# Shaping an antibody Fv against a PemK/MazF toxin

The target is a bacterial PemK/MazF family toxin from a type II toxin-antitoxin system.

Target sequence: MTTEPGQVYLVDLGLAAKIRPMVVVSRKDANAPRALAVCAPMTTASRGSRYEIPVGRPGFLREQSFVNLQGLQSIQYHELKRMIGRLPDKEMQEVRRGLEWVFGLAGAKA

Starting Fv, with each chain numbered sequentially: VH: QVQLVQSGAEVKKPGSSVKVSCKASGGTFTKSDIHWVRQAPGQGLEWIGRIYPKDGATNYNQKFKGRATITADKSTSTAYMELSSLRSEDTAVYYCARDGEIINLFAPYWGQGTLVTVSS VL: QIQLTQSPSSLSASVGDRVTITCSASSSVANIYWYQQKPGKAPKAWIYYTDDLASGVPSRFSGSGSGTDYTLTISSLQPEDFATYYCQQRLSLPLTFGGGTKVEIK

In silico complex, binder last:
């Protein structure tokens, strides 16, 4: 399995956690050393912070949605239950800019 | 059980408008998208647009260039689609369709269809 | 917008035949949704998410595919399967349907 940035999966983390959509933010790598993807959850509840990247209401989601960069985590490939869609390149560029800011990388300004 | 009941057939002249209603029963009206889809005689399905009744957010197929207006009335659990500046090529059966409340059910519920005939 | 091309546009087959309908997208989609429509009736949701059968759909139906190429298969055609089948993508707006495949029983 090879994931690509922008893919949106339904993710099941178990332990009575709800199945929720998460977007892959890690690079495509056919030779990745682990069966893991770095993902951020999608939410309908924005707190107006720079951690929540608006992505509109794409065809595969029902409500105005945000990528919550504060919830960034690695997901095992077997926890990626079903791909439901893909974020367009424009929204993924904003996600990448948000991650630069989250990690304090050069080029990310207040 | 979710059911969608549409208004009756209409005959319209070119240049006029039509407003088709779609009354939903069962389920929670505000929790699912309602879509409008049309089918010209002998032809395939064409998506017109959708509304999310909770907040009234809409999306339209740009083909209709502002001629289509989709609304919802939460107090009556009814969605409406109005198409203005009618042309003969707008003759079609118009369907409403409602998504399920769980994330993986897309358009399990359809109305019976409303025939709109546009003739001079 | 994403165009969906169904093939064939129509077919005739005998009861018991294996029938395969294809849906090809102009760009990669995550999933294809299938609808069955009988004459004079509204469409019915038939397959969700490429391969999940809707409630009440017989197990002789299956869906598969990825990227741009998707199929609906009927393993042993029955007389009640006479209908038109439409594919739909929901990746991007506007939502679009394929042109339909009419299945007729010989």
């Amino acid at each position: 399995m090879t994931t690509e940035p922008g893919q949106v999966y339904l993710v099941d983390l178990g332990l009575a956690a709800k199945i929720r959509p998460m977007v892959v933010v890690s690079r495509k790598d056919a030779n990745a050393p682990r069966a893991l993807a770095v993902c951020a959850p999608m939410t309908t509840a924005s707190r107006g912070s720079r951690y929540e990247i608006p992505v509109g209401r794409p065809g595969f989601l029902r409500e105005q949605s945000f990528v919550n960069l504060q919830g960034l985590q690695s997901i095992q490939y077997h926890e990626l239950k079903r791909m439901i869609g893909r974020l367009p390149d424009k929204e993924m560029q904003e996600v990448r800019r948000g991650l630069e800011w989250v990690f304090g990388l050069a080029g990310a300004k207040a | 059980q979710v059911q969608l009941v549409q208004s009756g057939a209409e005959v319209k002249k070119p240049g006029s408008s039509v407003k088709v209603s779609c009354k939903a029963s069962g389920g929670t009206f505000t929790k699912s998208d309602i879509h409008w889809v049309r089918q010209a005689p002998g032809q395939g399905l064409e998506w017109i647009g959708r509304i999310y009744p909770k907040d009234g957010a809409t999306n339209y197929n740009q083909k209709f260039k502002g001629r289509a207006t989709i609304t919802a009335d939460k107090s009556t659990s009814t969605a409406y689609m109005e198409l203005s500046s009618l042309r003969s090529e707008d003759t079609a059966v118009y369907y409403c369709a409602r998504d399920g409340e769980i994330i993986n059910l897309f358009a399990p519920y359809w109305g019976q269809g409303t025939l709109v005939t546009v003739s001079s | 917008q994403i165009q969906l091309t169904q093939s064939p546009s129509s077919l005739s087959a005998s009861v018991g035949d294996r029938v395969t309908i294809t849906c090809s997208a102009s760009s990669s989609v995550a999933n294809i949704y299938w609808y069955q429509q009988k004459p004079g009736k509204a469409p019915k949701a038939w397959i969700y998410y490429t391969d999940d059968l809707a409630s009440g759909v017989p197990s002789r139906f299956s869906g598969s595919g990825s990227g741009t190429d998707y199929t609906l298969t009927i393993s042993s055609l029955q007389p009640e399967d006479f209908a038109t089948y439409y594919c739909q993508q929901r990746l991007s707006l506007p939502l679009t349907f394929g042109g339909g495949t009419k299945v007729e029983i010989k």

All structures and binding outcomes here are computational predictions, and none has been measured.

## The heavy and light chain loops

What happens with heavy R to S at position 50, heavy F to R at position 106 and light Y to R at position 49 together? The variant scores far below the starting design, which remains the current lead. In the lead, heavy R50 in CDR-H2 lies against target R57 and hydrogen bonds to its backbone, while heavy F106 in CDR-H3 grazes target F60. Light Y49 in CDR-L2 rests on target R82 and I84, with a backbone hydrogen bond to R82. The variant cannot be placed reliably, and no single substitution can take the blame.

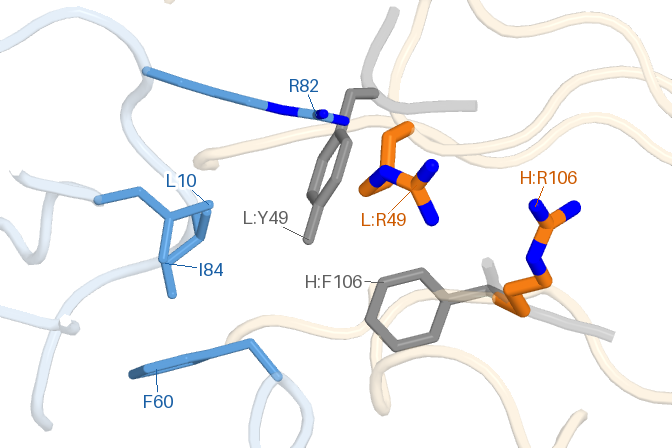
Light Y to R at position 49 and heavy F to R at position 106, with old side chains in gray, new ones in orange and target L10, F60, R82 and I84 in blue. Dashes in these pictures mark polar contacts in a single prediction; the discussion ignores those that don't recur across predictions.

How about light S to E at position 92, in CDR-L3? Predicted affinity is essentially unchanged. Neither side chain keeps a steady hold on the target, so the added charge seems to find no partner. Light Y49 picks up a contact with target L10, but the lead keeps its serine.

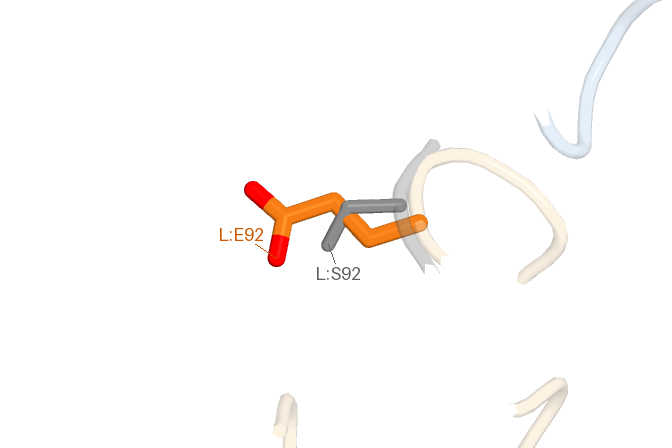
Light S to E at position 92, with no target residue close enough to draw.

What does light R to Y at position 90 do in the same loop? It comes out behind in the prediction and is dropped. Light R90 hydrogen bonds to target F60, backbone to backbone, while the tyrosine variant has no dependable pose. Tyrosine offers the same backbone atoms, so that bond alone does not explain the loss.

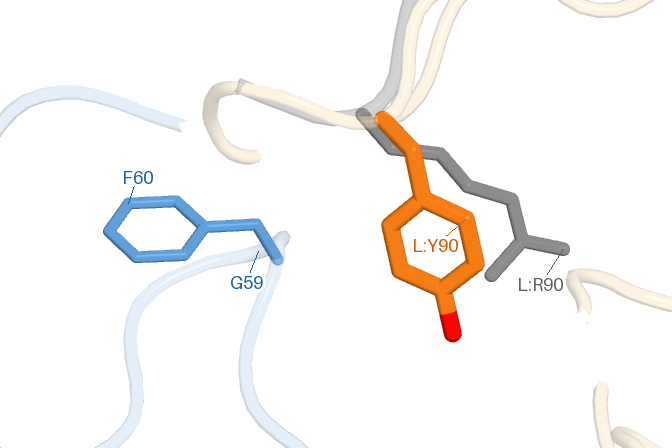
Light R to Y at position 90, beside target G59 and F60.

Over in CDR-H2, how does heavy Y to W at position 52 fare? It scores below the current lead, so tyrosine stays. Heavy Y52 leans on target E63 and hydrogen bonds to it. Tryptophan is bulkier and lacks the hydroxyl, which may make it a poorer fit, though the variant's structure is too uncertain to tell.

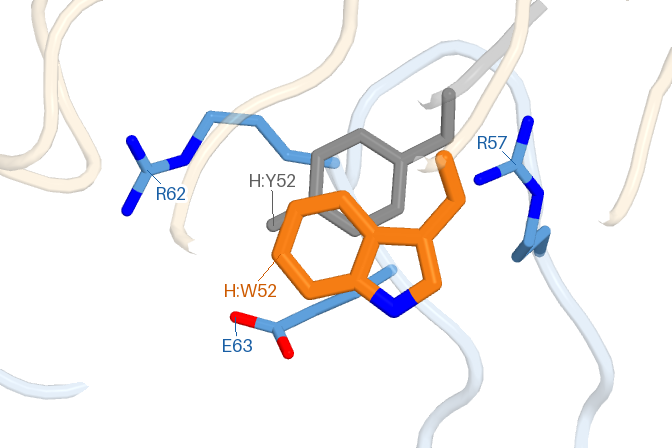
Heavy Y to W at position 52, with target R57, R62 and E63.

And light R to A at position 90? Predicted affinity is far lower, and the arginine is kept. With no trustworthy pose, the fate of the backbone bond to target F60 is unknown. Since alanine costs more than tyrosine, a long side chain may help hold CDR-L3 in shape, with a ring as only a partial replacement.

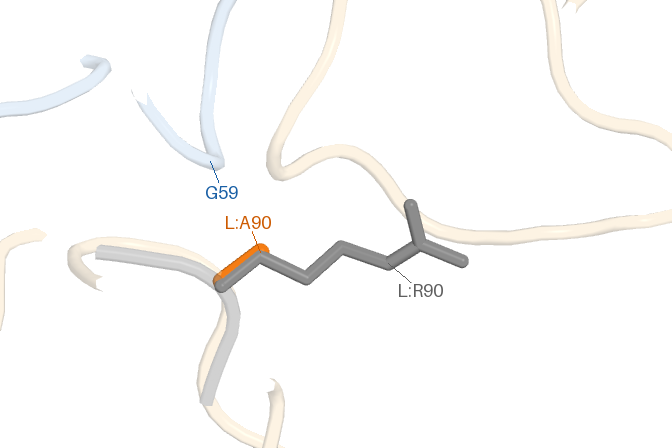
Light R to A at position 90, laid onto the current lead's pose near target G59.

What if heavy G to P at position 100 and heavy I to G at position 102, both in CDR-H3, join light R to Y at position 90? The trio falls far behind in the prediction and is set aside. In the lead, the backbone of heavy G100 bonds to target R62, heavy I102 brushes that arginine, and light R90 bonds to target F60. No clear binding mode emerges for the variant. The tyrosine was already costly alone, but this round cannot separate the effects of the heavy substitutions.

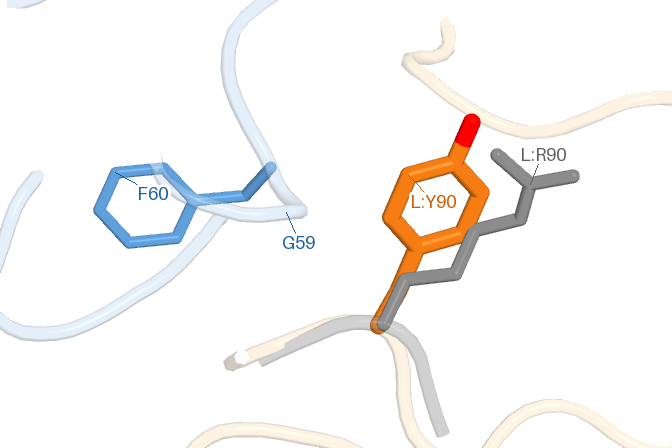
Light R to Y at position 90 in the combined variant, with target G59 and F60.

## The light chain and the target strand from R82 to R86

Does light D to S at position 51, in CDR-L2, change anything? The variant scores about level with the current lead, which stays as it is. Light D51 forms a salt bridge with target R82, whereas serine makes no lasting contact, and light Y49 also loses its backbone bond to R82. The bridge looks dispensable, perhaps because light D52 pairs with the same arginine.

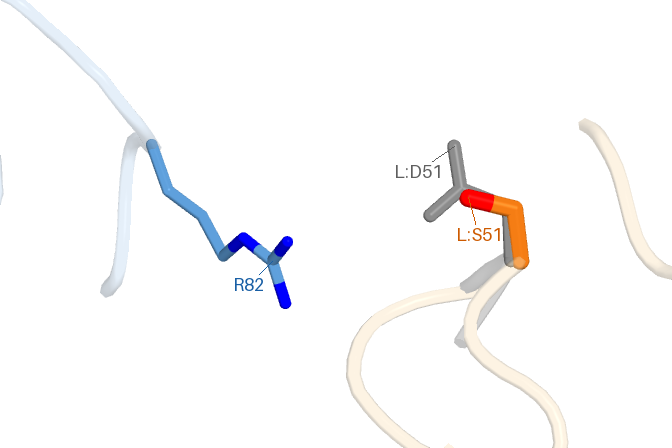
Light D to S at position 51, next to target R82.

What comes of light L to N at position 91, in CDR-L3? Predicted affinity is far higher, and this variant becomes the current lead. Leucine sits against target F60 and G85. Asparagine instead rests on target R86 and hydrogen bonds to its backbone, suggesting that this strand offers a polar group that an amide can satisfy and a hydrocarbon cannot.

Contacts shift elsewhere too, and may contribute. Heavy R50 gains a bond to the backbone of target P58, and heavy K54 forms a salt bridge with target E63, although heavy D55 now brings a like charge near E63. The hydrogen bonds from heavy Y52 to target E63 and from light Y49 to target R82 are lost.

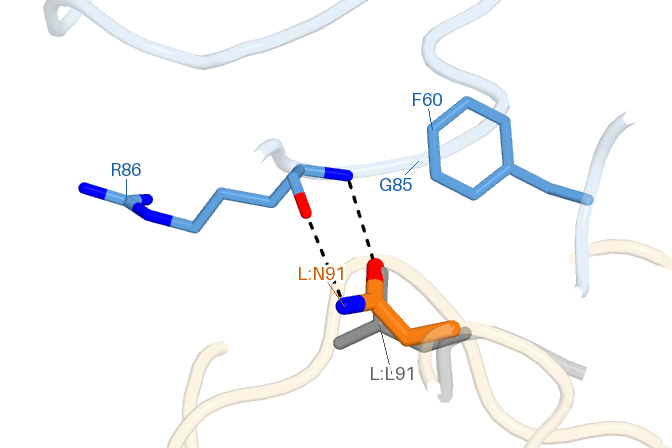
Light L to N at position 91, with target F60, G85 and R86.

## CDR-H2 and the target loop from R57 to E63

How does this lead respond to heavy R to S at position 50, heavy K to Q at position 54 and light L to F at position 93? The combination scores far below it, and none of the three is kept. In the lead, heavy R50 bonds to the target backbone at R57, P58, G59 and L61, heavy K54 pairs with target E63, and light L93 covers target G59. All of these engage the same loop, but the variant's placement is too doubtful to show what gives way.

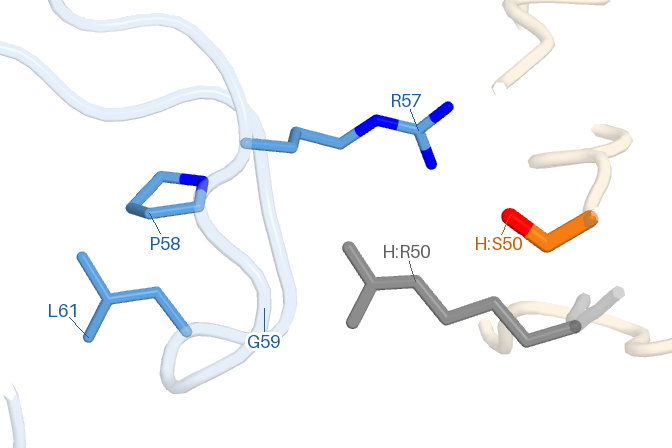
Heavy R to S at position 50 in the combined variant, with target R57, P58, G59 and L61.

What about heavy R to S at position 50 alone? It too comes out far behind in the prediction, so the lead is unchanged. Again there is no reliable pose, but this substitution is evidently enough for a large loss. Arginine can donate hydrogen bonds to several backbone carbonyls at once, and serine is probably too short to do that job. Those bonds appear to outweigh any repulsion from target R57 nearby.

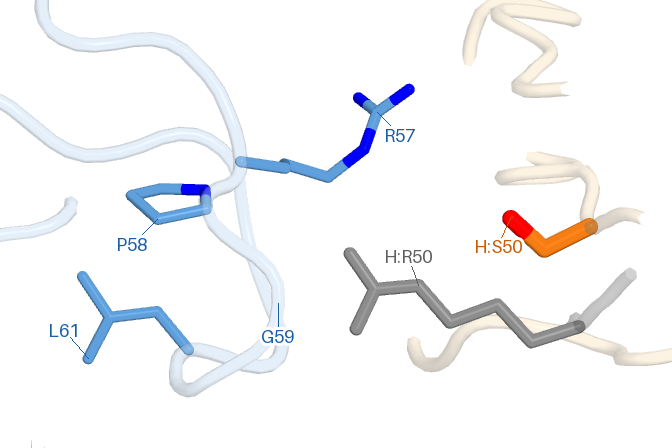
Heavy R to S at position 50 alone, with target R57, P58, G59 and L61.

Further along CDR-H2, what is the effect of heavy G to D at position 56? Predicted affinity hardly moves, and glycine stays. Neither residue engages the target consistently. An extra acid apparently adds little without a direct partner, even against a site rich in arginine.

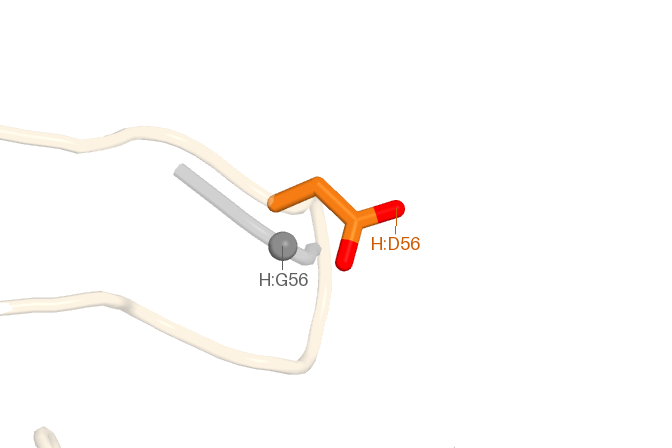
Heavy G to D at position 56, with no target residue within drawing range.

## The heavy chain around target R62

How does heavy I to G at position 102 do by itself? It scores above the current lead and takes its place. Where isoleucine only skims target R62, glycine hydrogen bonds to it through the backbone, and neighboring heavy I103 gains contact with target I19. Glycine's flexibility may let CDR-H3 settle closer. This substitution was also part of a losing trio on the starting design, a reminder that a group's result says little about each member.

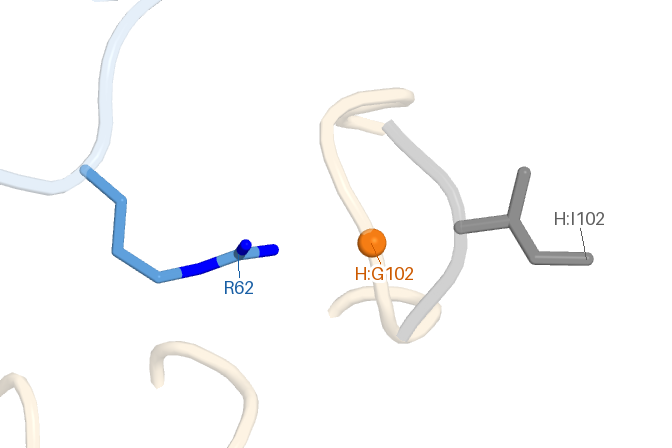
Heavy I to G at position 102, beside target R62.

What follows from heavy G to R at position 100, light D to K at position 52 and light L to G at position 95? The prediction is roughly a tie, and none is carried forward. Heavy R100 keeps the backbone bond to target R62. Light K52 gives up the salt bridge with target R82, light G95 loses a faint contact with target G59, and heavy I103 leaves target I19. Either those contacts matter little, or the substitutions offset one another.

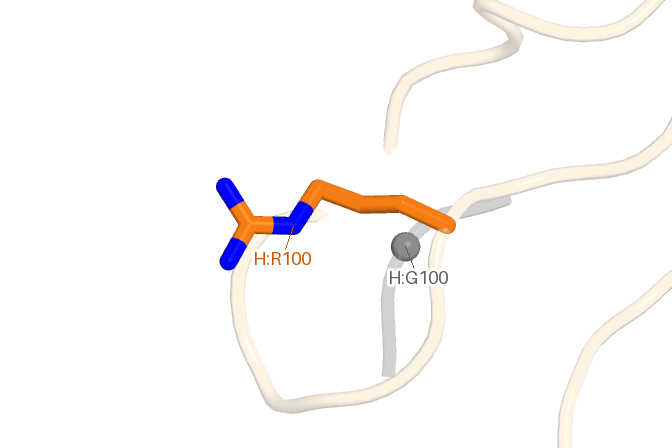
Heavy G to R at position 100, with no target residue near enough to appear.

Back in CDR-H2, where does heavy Y to R at position 52 land? Its predicted affinity is lower, so the lead retains tyrosine. The ring lies against target R62 and E63. Arginine makes a salt bridge with E63 and bonds to the backbone of R62, but also puts positive charge near target R57. Heavy A57 loses its contact with target R57, and heavy D55 is no longer close to target E63. Repulsion and lost packing may outweigh the new bonds, and since tryptophan also falls behind, tyrosine's particular shape seems to matter.

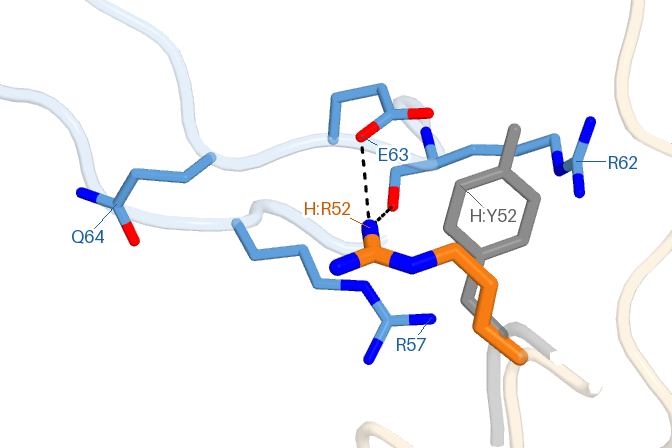
Heavy Y to R at position 52, with target R57, R62, E63 and Q64.

What do heavy G to P at position 100, heavy I to V at position 103 and light S to Q at position 28 do together? They come out ahead in the prediction, and all three enter the lead. Heavy P100 preserves the backbone bond to target R62 and may stiffen CDR-H3. The smaller heavy V103 still meets target L10 but no longer reaches I19. In CDR-L1, light Q28 lies against target R86, which serine only grazed. Any of these could contribute, as none is tested alone.

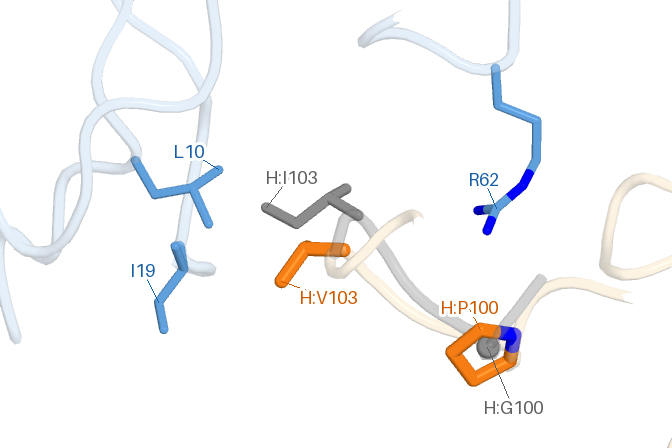
Heavy I to V at position 103 and heavy G to P at position 100, with target L10, I19 and R62.

## The whole interface

That variant is the best of the series, with predicted affinity far higher than the start's. It differs from the start by heavy P100, G102 and V103 and light Q28 and N91.

Final Fv: VH: QVQLVQSGAEVKKPGSSVKVSCKASGGTFTKSDIHWVRQAPGQGLEWIGRIYPKDGATNYNQKFKGRATITADKSTSTAYMELSSLRSEDTAVYYCARDPEGVNLFAPYWGQGTLVTVSS VL: QIQLTQSPSSLSASVGDRVTITCSASSQVANIYWYQQKPGKAPKAWIYYTDDLASGVPSRFSGSGSGTDYTLTISSLQPEDFATYYCQQRNSLPLTFGGGTKVEIK

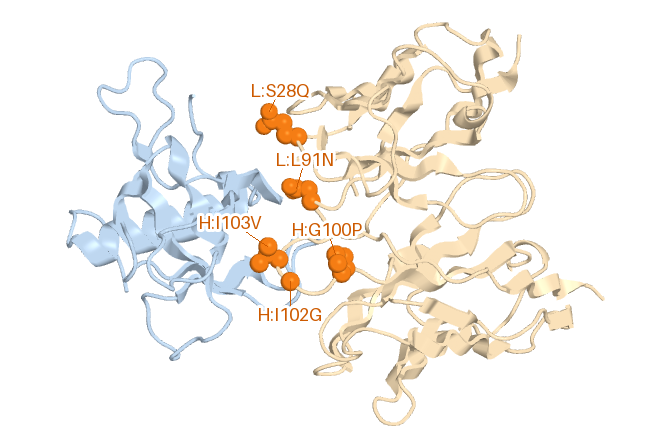
The final complex, with the target in pale blue, the binder in pale orange and side chains that differ from the start as orange spheres.

Against this target, the predictions favor side chains that hydrogen bond to its backbone: arginine at heavy 50 for the loop from R57 to L61, and asparagine at light 91 for R86. They also favor tyrosine at heavy 52 against target R62 and E63, arginine at light 90 beside target F60, and glycine at heavy 102, whose backbone meets R62. Heavy 100 keeps its own backbone bond to R62 as glycine, arginine or proline. Heavy D33 and N59 hold target R57, and light A30 and N31 meet the strand around target M83, though no round varies them.

The predictions argue against serine at heavy 50, tyrosine or alanine at light 90, and tryptophan or arginine at heavy 52. They give little reward for charge alone: acids without partners change little, the light D51 salt bridge is dispensable, and a new salt bridge at heavy 52 does not make up for losing the tyrosine.